# Design review: a minibinder against a MarR family DNA-binding transcriptional regulator

Target sequence: MSTPAEHPRHQLNEVVHSPVRFSIMAALAKAESLDFKDLRDAIQVSDSVLSKQLSILEKAEFVKIKKSFAGKFPRTSASLTVAGRDVWAAHLQTLREIAGG

Starting binder sequence: SESKGGLKKLAEAILEALALNMKVTIKYTKEEFEDIFRRMREEGPENKELQKELKDLSEEFKSNMTNFGKLYMAIANQ

Backbone model:
């Protein structure tokens, strides 16, 4: 509790706090961009869970969804927006400060 | 990105972040429990508002740790 947020229910905490969404943000911050299958495999969730959680992050404007092709097959990939990178970096910094590191 | 070495590093980064989040959640939640119990000692354990706060905190903590732990183990065992 060294740096209080001034928001009673901080929107960033609610959107990023969920374990699956937190893991998505961590993955996309590390890899810059991941296709759907790679992200699913890295986080170990079902297609339906991942799709729903990505939609939430997209609506919050933290993630951008890009459609492209691998040969002739459609390919969906995700990456962090500028706002997504900023909120994640700030979130990690706050967590580290609380943990004493 | 399709590097297999990249996927392993990705999993390690996610696990490190999850562990940090769980550690912080435990630390902060401990402080919140201590505050509630201190207030119960001062106002009486029959205080309905404090009982609700305790119930809500307990349920949130249980849910958070269960969900984080399941995800951590799923990723770690892959």
């Amino acid at each position: 509790m060294s740096t209080p947020a001034e928001h009673p229910r901080h929107q960033l905490n609610e959107v990023v706090h969920s374990p699956v969404r937190f893991s998505i943000m961590a993955a996309l911050a590390k890899a810059e961009s991941l296709d759907f299958k790679d992200l699913r495999d890295a986080i170990q969730v079902s297609d339906s869970v991942l799709s729903k959680q990505l939609s939430i992050l997209e609506k919050a404007e933290f993630v951008k969804i890009k459609k492209s092709f691998a040969g002739k097959f459609p390919r969906t990939s995700a990456s962090l927006t500028v706002a997504g990178r900023d909120v994640w970096a700030a979130h990690l910094q706050t967590l580290r400060e609380i943990a004493g590191g | 990105s399709e590097s297999k070495g990249g996927l392993k590093k990705l999993a390690e980064a996610i696990l490190e972040a999850l562990a940090l989040n769980m550690k912080v959640t435990i630390k902060y939640t401990k402080e919140e429990f201590e505050d509630i119990f201190r207030r119960m000692r001062e106002e009486g354990p029959e205080n309905k508002e404090l009982q609700k706060e305790l119930k809500d905190l307990s349920e949130e903590f249980k849910s958070n740790m269960t969900n984080f732990g399941k995800l951590y183990m799923a990723i770690a065992n892959q």

All structures and outcomes here were computed predictions, with nothing measured in a lab.

1. The first round changed the binder's first helix with L20I, and the modelled interface deteriorated. Both side chains lay against target L95, and binder N21 gained a hydrogen bond to the backbone of target H17, so the contacts did not explain the decline. Isoleucine branches close to the backbone and may have suited the helix less well. The starting design remained the template.

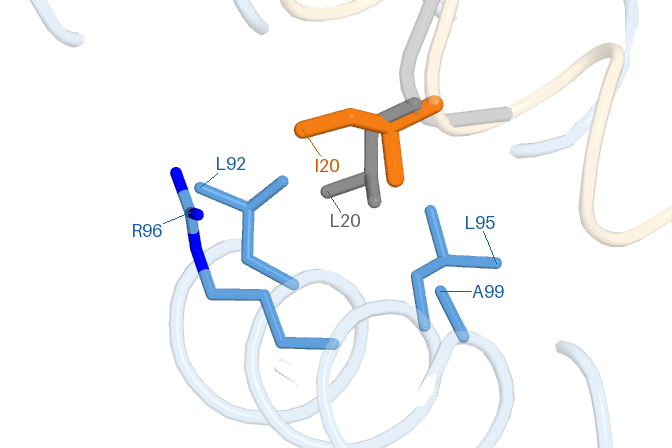
L20I is shown with target L92, L95, R96 and A99, with the old side chain gray, the new one orange and target residues blue. The close-ups each come from a single predicted structure, whose polar contacts are dashed; only those that persist from model to model count as bonds in the text.

2. With L10F, the modelled interface was essentially unchanged. In the first helix, leucine had rested on target A27, K30, L34 and A42, and phenylalanine traded A42 for A31. This patch seemed to accept a larger hydrophobic group without rewarding it, and the template kept L10.

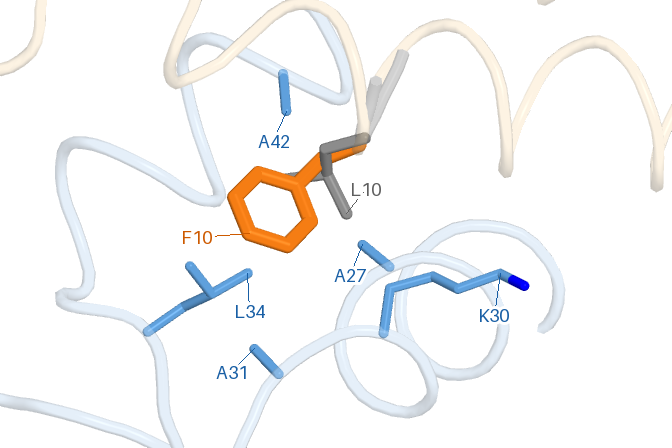
L10F is shown with target A27, K30, A31, L34 and A42.

3. N64Q, in the second helix, made no appreciable difference to the modelled interface. Asparagine had made no lasting contact, and the longer glutamine only grazed target H17, probably too little to matter. The change was dropped.

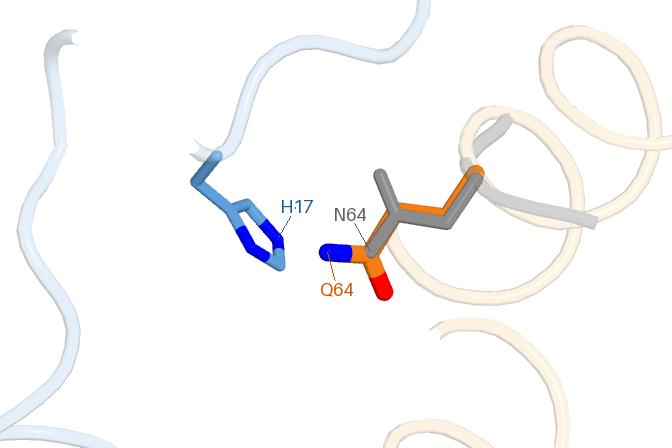
N64Q is shown beside target H17.

4. After F68W, the modelled interface improved greatly. Phenylalanine in the second helix had covered target P19 and F22; tryptophan kept both and extended to H17 and S18, while binder N67 loosened its contact with target P19. The broader indole ring probably buried more of the surface where this target loop meets a helix. W68 entered the template.

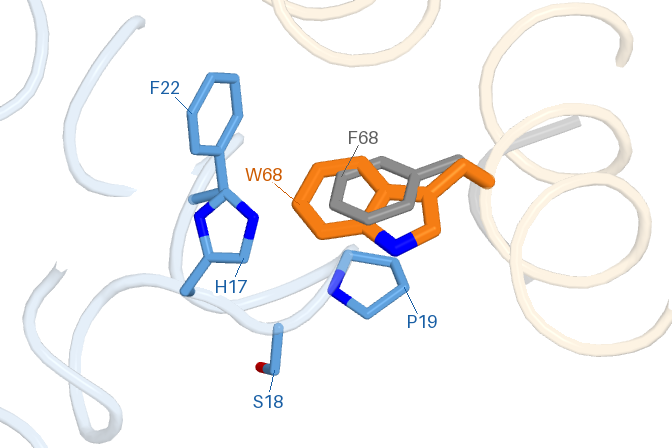
F68W is shown with target H17, S18, P19 and F22.

5. A13W and I75L came together, and the modelled interface deteriorated. Binder W13 kept alanine's contact with target K30 and added packing and a backbone hydrogen bond at target A26. Binder L75 met target I43 and Q44, as isoleucine had. Elsewhere, binder A17 lost target W88 and binder L71 lost target V20, suggesting that the helices sat less snugly. Neither change could be blamed alone, and neither was kept.

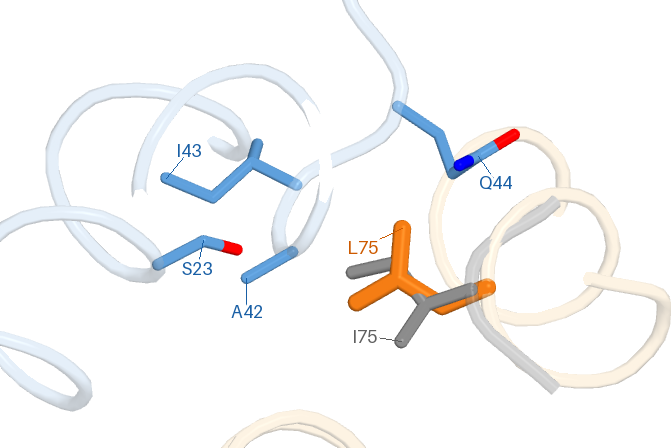
I75L is shown with target S23, A42, I43 and Q44.

6. V24A left the modelled interface about where it was. In the first helix, alanine still reached target L95 and I98 but gave up A99. Binder L20 picked up target R96, while binder K27 lost a hydrogen bond to the backbone of target A99. Gains and losses may have balanced, and the template was unaltered.

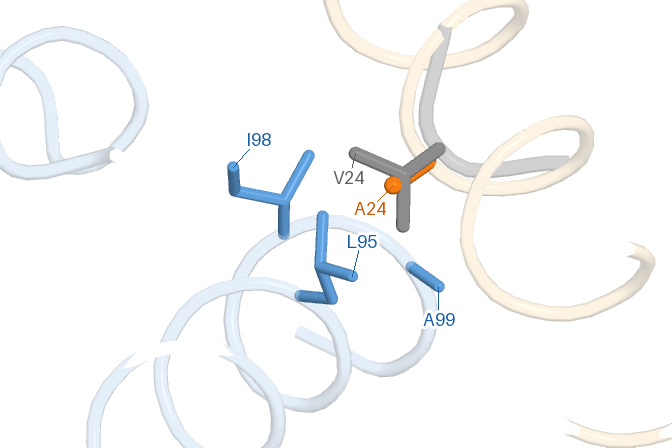
V24A is shown with target L95, I98 and A99.

7. This round combined E32L, N67F, L71W and Q78Y, and the modelled interface deteriorated. Binder F67 spread over target P19, V20, I43 and V45, while binder W71 and Y78 hydrogen-bonded to the target backbone at A42 and D41, respectively. However, E32L reduced a salt bridge with target R9 to simple packing, and binder W68 lost target H17 and S18. Those losses may have outweighed the new aromatic contacts. All four changes were discarded.

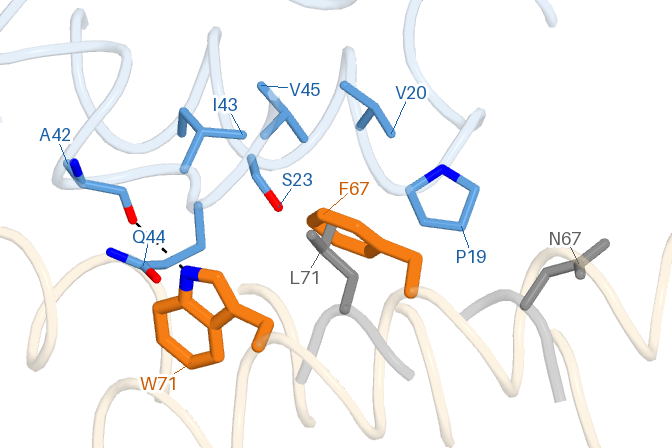
L71W and N67F are shown with target P19, V20, S23, A42, I43, Q44 and V45.

8. With L10D, the modelled interface deteriorated sharply. Leucine had occupied the patch formed by target A27, K30, L34 and A42; with aspartate, the binder could no longer be placed reliably. Since phenylalanine had been tolerated, the likely cause was a short, charged side chain facing a mostly nonpolar surface. L10 stayed in the template.

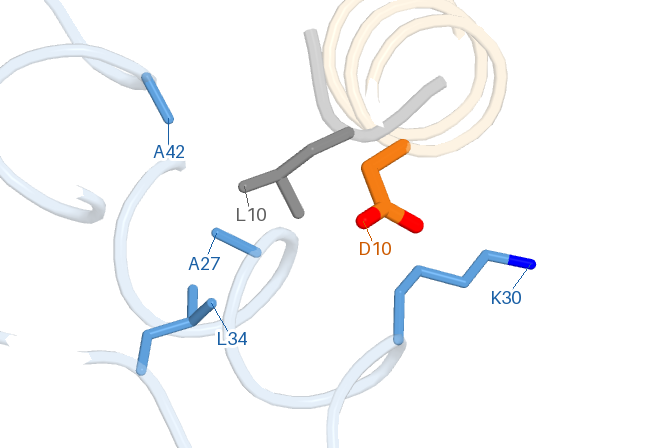
L10D is shown with target A27, K30, L34 and A42.

9. K23R, Y28R, E32P and I75V were tried as a set, under which the modelled interface deteriorated. Binder position 23 made no lasting contact either way. Y28R exchanged target R9 for I98, E32P removed the salt bridge to target R9, and I75V kept target I43 but lost Q44. Letting go of the arginine and putting proline in a helix were both plausible costs, though neither was isolated. The set was not adopted.

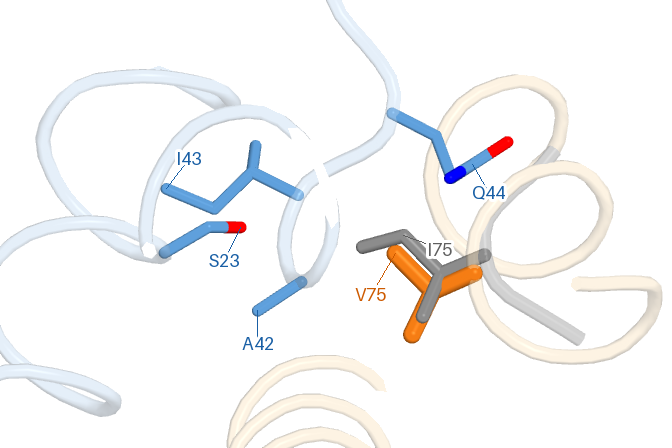
I75V is shown with target S23, A42, I43 and Q44.

10. When N67Y and A74Y were placed in the second helix, the modelled interface deteriorated severely. Both original residues had only brushed the target. Binder Y67 now lay on target P19 and V20 and hydrogen-bonded to the backbone of I43, and binder Y74 bonded to target Q44. In the first helix, though, binder L10, I14 and A17 lost target A42, S23 and W88, respectively. The added bulk may have shifted that helix out of its seat. The template stood.

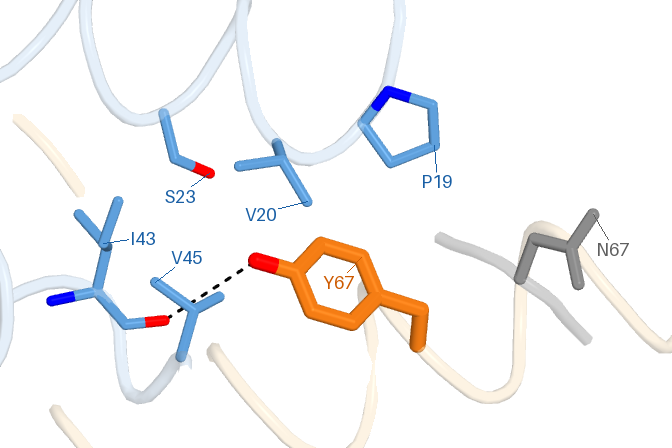
N67Y is shown with target P19, V20, S23, I43 and V45.

11. Q78H changed the binder's last residue, and the modelled interface held steady. Histidine reproduced glutamine's packing and hydrogen bond with target Q44, so either polar side chain appeared adequate. The template retained Q78.

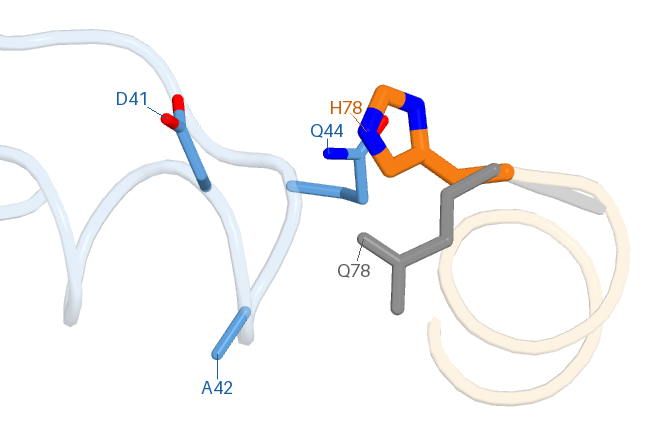
Q78H is shown with target D41, A42 and Q44.

12. With L7I, A13G, N21D and W68Y together, the modelled interface deteriorated badly. In the template, binder L7 had touched target D41 and A42, binder A13 target K30, and binder N21 target H17 and F22, a pair that binder W68 also covered. The variant gave no dependable placement to compare. A smaller ring at 68, a helix-weakening glycine and a charge beside target F22 could each have contributed. None was carried forward.

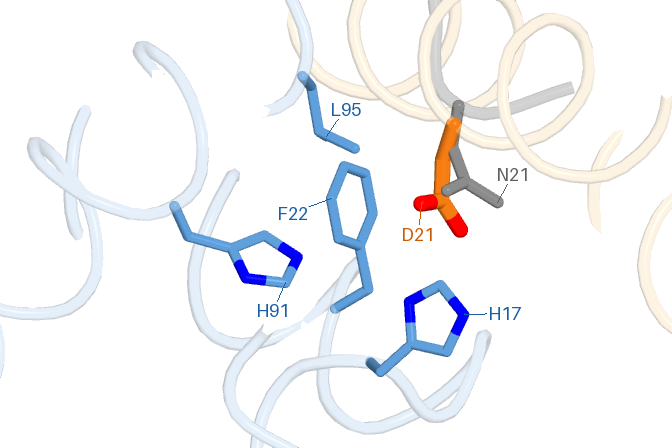
N21D is shown with target H17, F22, H91 and L95.

13. Pairing E2L with N21A improved the modelled interface. In the binder's opening loop, glutamate had found no stable partner, whereas leucine lay against target L34 and D38 and hydrogen-bonded to D38 through its own backbone. Binder A21 kept target F22 but gave up asparagine's hydrogen bond to target H17, and binder V24 lost target A99. The gain could have come from the anchored loop, from a small helix-favoring residue against the aromatic ring, or from both. Both changes joined the template.

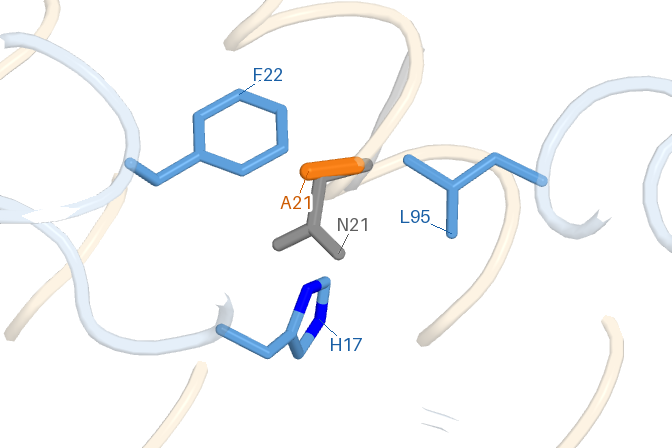
N21A is shown with target H17, F22 and L95.

14. The next round brought L20G, E32A, E60D and I75F, and the modelled interface deteriorated steeply. Binder G20 no longer reached target L95, and the salt bridges from binder positions 32 and 60 to target R9 both disappeared. Aspartate preserved the charge at 60 but was perhaps too short. Binder F75 added target A42 to I43 and Q44, which evidently did not rescue the combination. The template was left as it was.

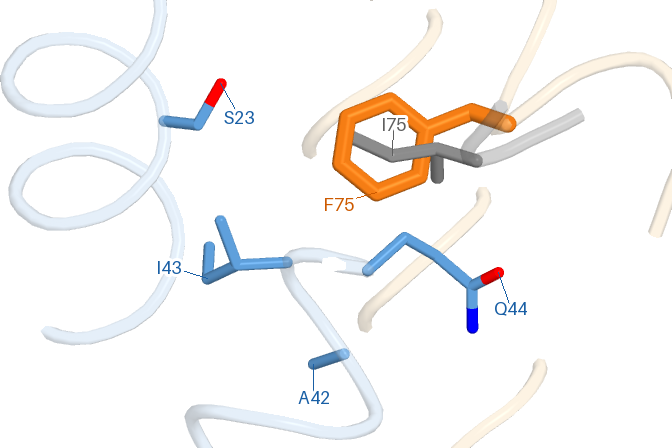
I75F is shown with target S23, A42, I43 and Q44.

15. Under L71I and Q78N, the modelled interface neither improved nor deteriorated. Binder I71 kept leucine's contacts with target P19 and V20, and binder N78 kept the hydrogen bond to target Q44, as might be expected of such similar side chains. Binder L7 lost target D41 and binder I75 lost target Q44 at no evident cost. The pair was set aside.

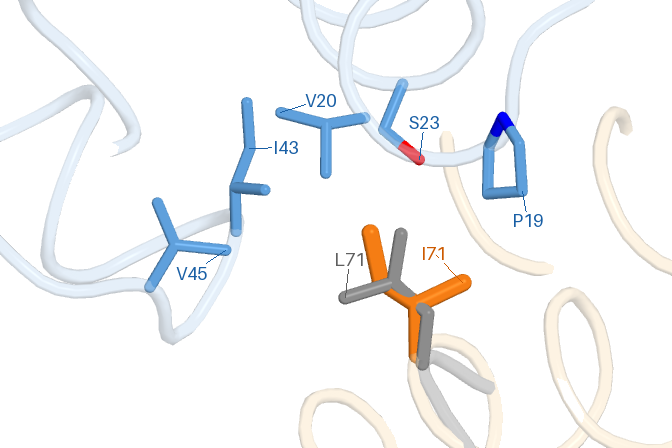
L71I is shown with target P19, V20, S23, I43 and V45.

16. S1H and G5S had no clear effect on the modelled interface. Binder residue 1 skimmed target D35 and D38 before and after, and residue 5 made no persistent contact in either form. These side chains seemed peripheral, and neither change was retained.

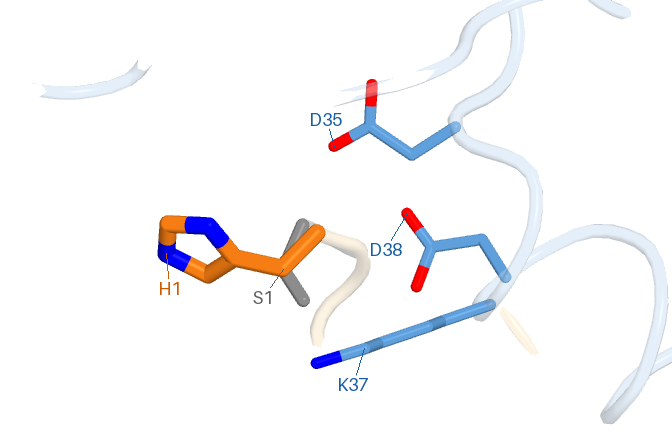
S1H is shown with target D35, K37 and D38.

17. After L2V, the modelled interface was much the same. Valine lost target L34 but preserved the packing and backbone hydrogen bond with target D38; binder K27 also stopped resting on target I98. Leucine's extra reach therefore looked dispensable, although L2 remained in the template.

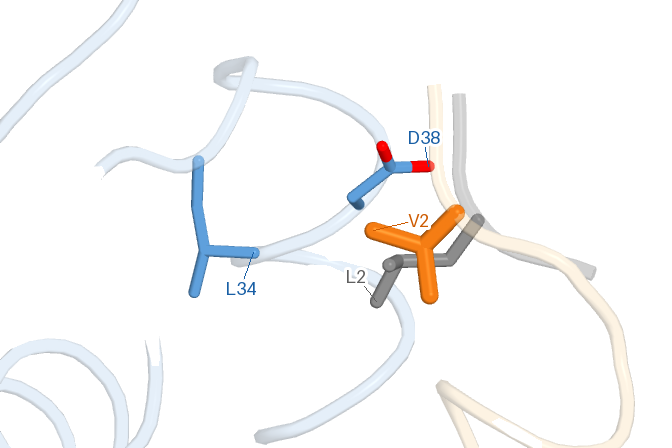
L2V is shown with target L34 and D38.

18. A13K, V24A, T25I and Q78N were made together, and the modelled interface improved. Binder K13 still met target K30, binder A24 still met target L95 and I98, and binder N78 kept only a glancing contact with target Q44. In the first helix, I25 settled against target H17, where threonine had lacked a steady contact. Binder Y28 and E31 gained hydrogen bonds to target H17 and H7, and binder L20 reached target R96, while binder L2, L10 and K27 lost target L34, K30 and A99, respectively. Because V24A and Q78N had appeared in neutral rounds, the nonpolar contact from I25 was a plausible contributor, but no variant isolated it. All four changes were kept.

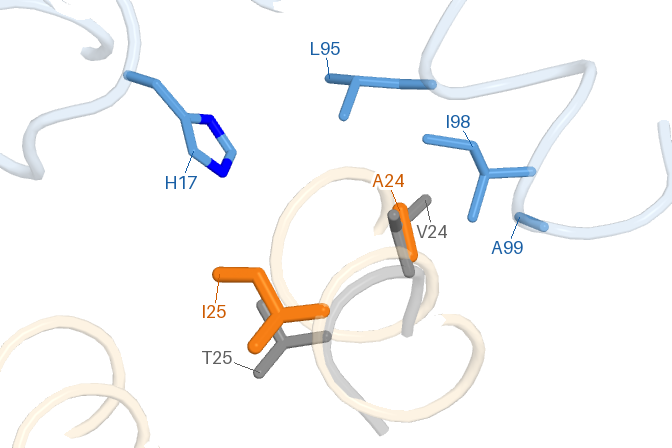
V24A and T25I are shown with target H17, L95, I98 and A99.

The best design came from round 18 and carried E2L, A13K, N21A, V24A, T25I, F68W and Q78N. Its modelled interface was predicted with confidence and had improved greatly over the start.

Final binder sequence: SLSKGGLKKLAEKILEALALAMKAIIKYTKEEFEDIFRRMREEGPENKELQKELKDLSEEFKSNMTNWGKLYMAIANN

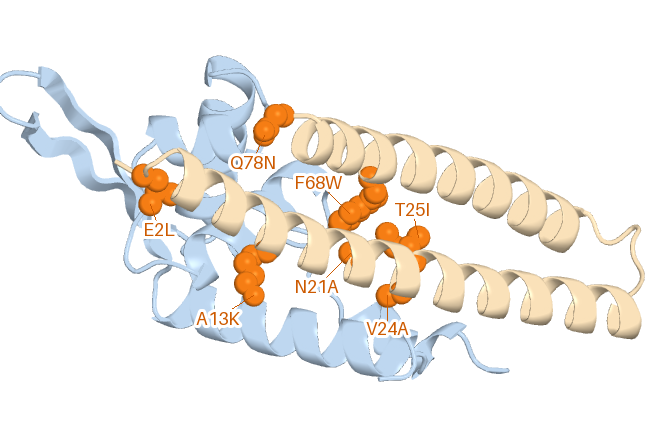
The final complex is shown with the target pale blue, the binder pale orange and the side chains that differ from the start as orange spheres.

The predictions favored a mostly hydrophobic binder face with polar support at its edges. The clearest preference was tryptophan at binder position 68, spanning target H17, S18, P19 and F22. Binder position 10 called for a hydrophobic side chain against target A27 and L34, and position 20 did better with leucine than isoleucine against target L95. Medium aliphatic residues at binder 71 and 75 covered target P19, V20 and I43. On the weaker evidence of combined changes, the predictions also favored binder glutamates at 32 and 60 for target R9, alanine at 21 beside target F22, isoleucine at 25 against target H17, and leucine or valine at 2 near target D38. Binder positions 1, 5, 24, 64 and 78 tolerated the alternatives tried.

The plainest thing to avoid was aspartate at binder position 10. The predictions also disfavored combinations that broke the salt bridges to target R9, put glycine or proline into the first helix, replaced binder I75, or crowded aromatic rings into binder positions 67, 71 and 74, where new contacts came with the loss of existing ones.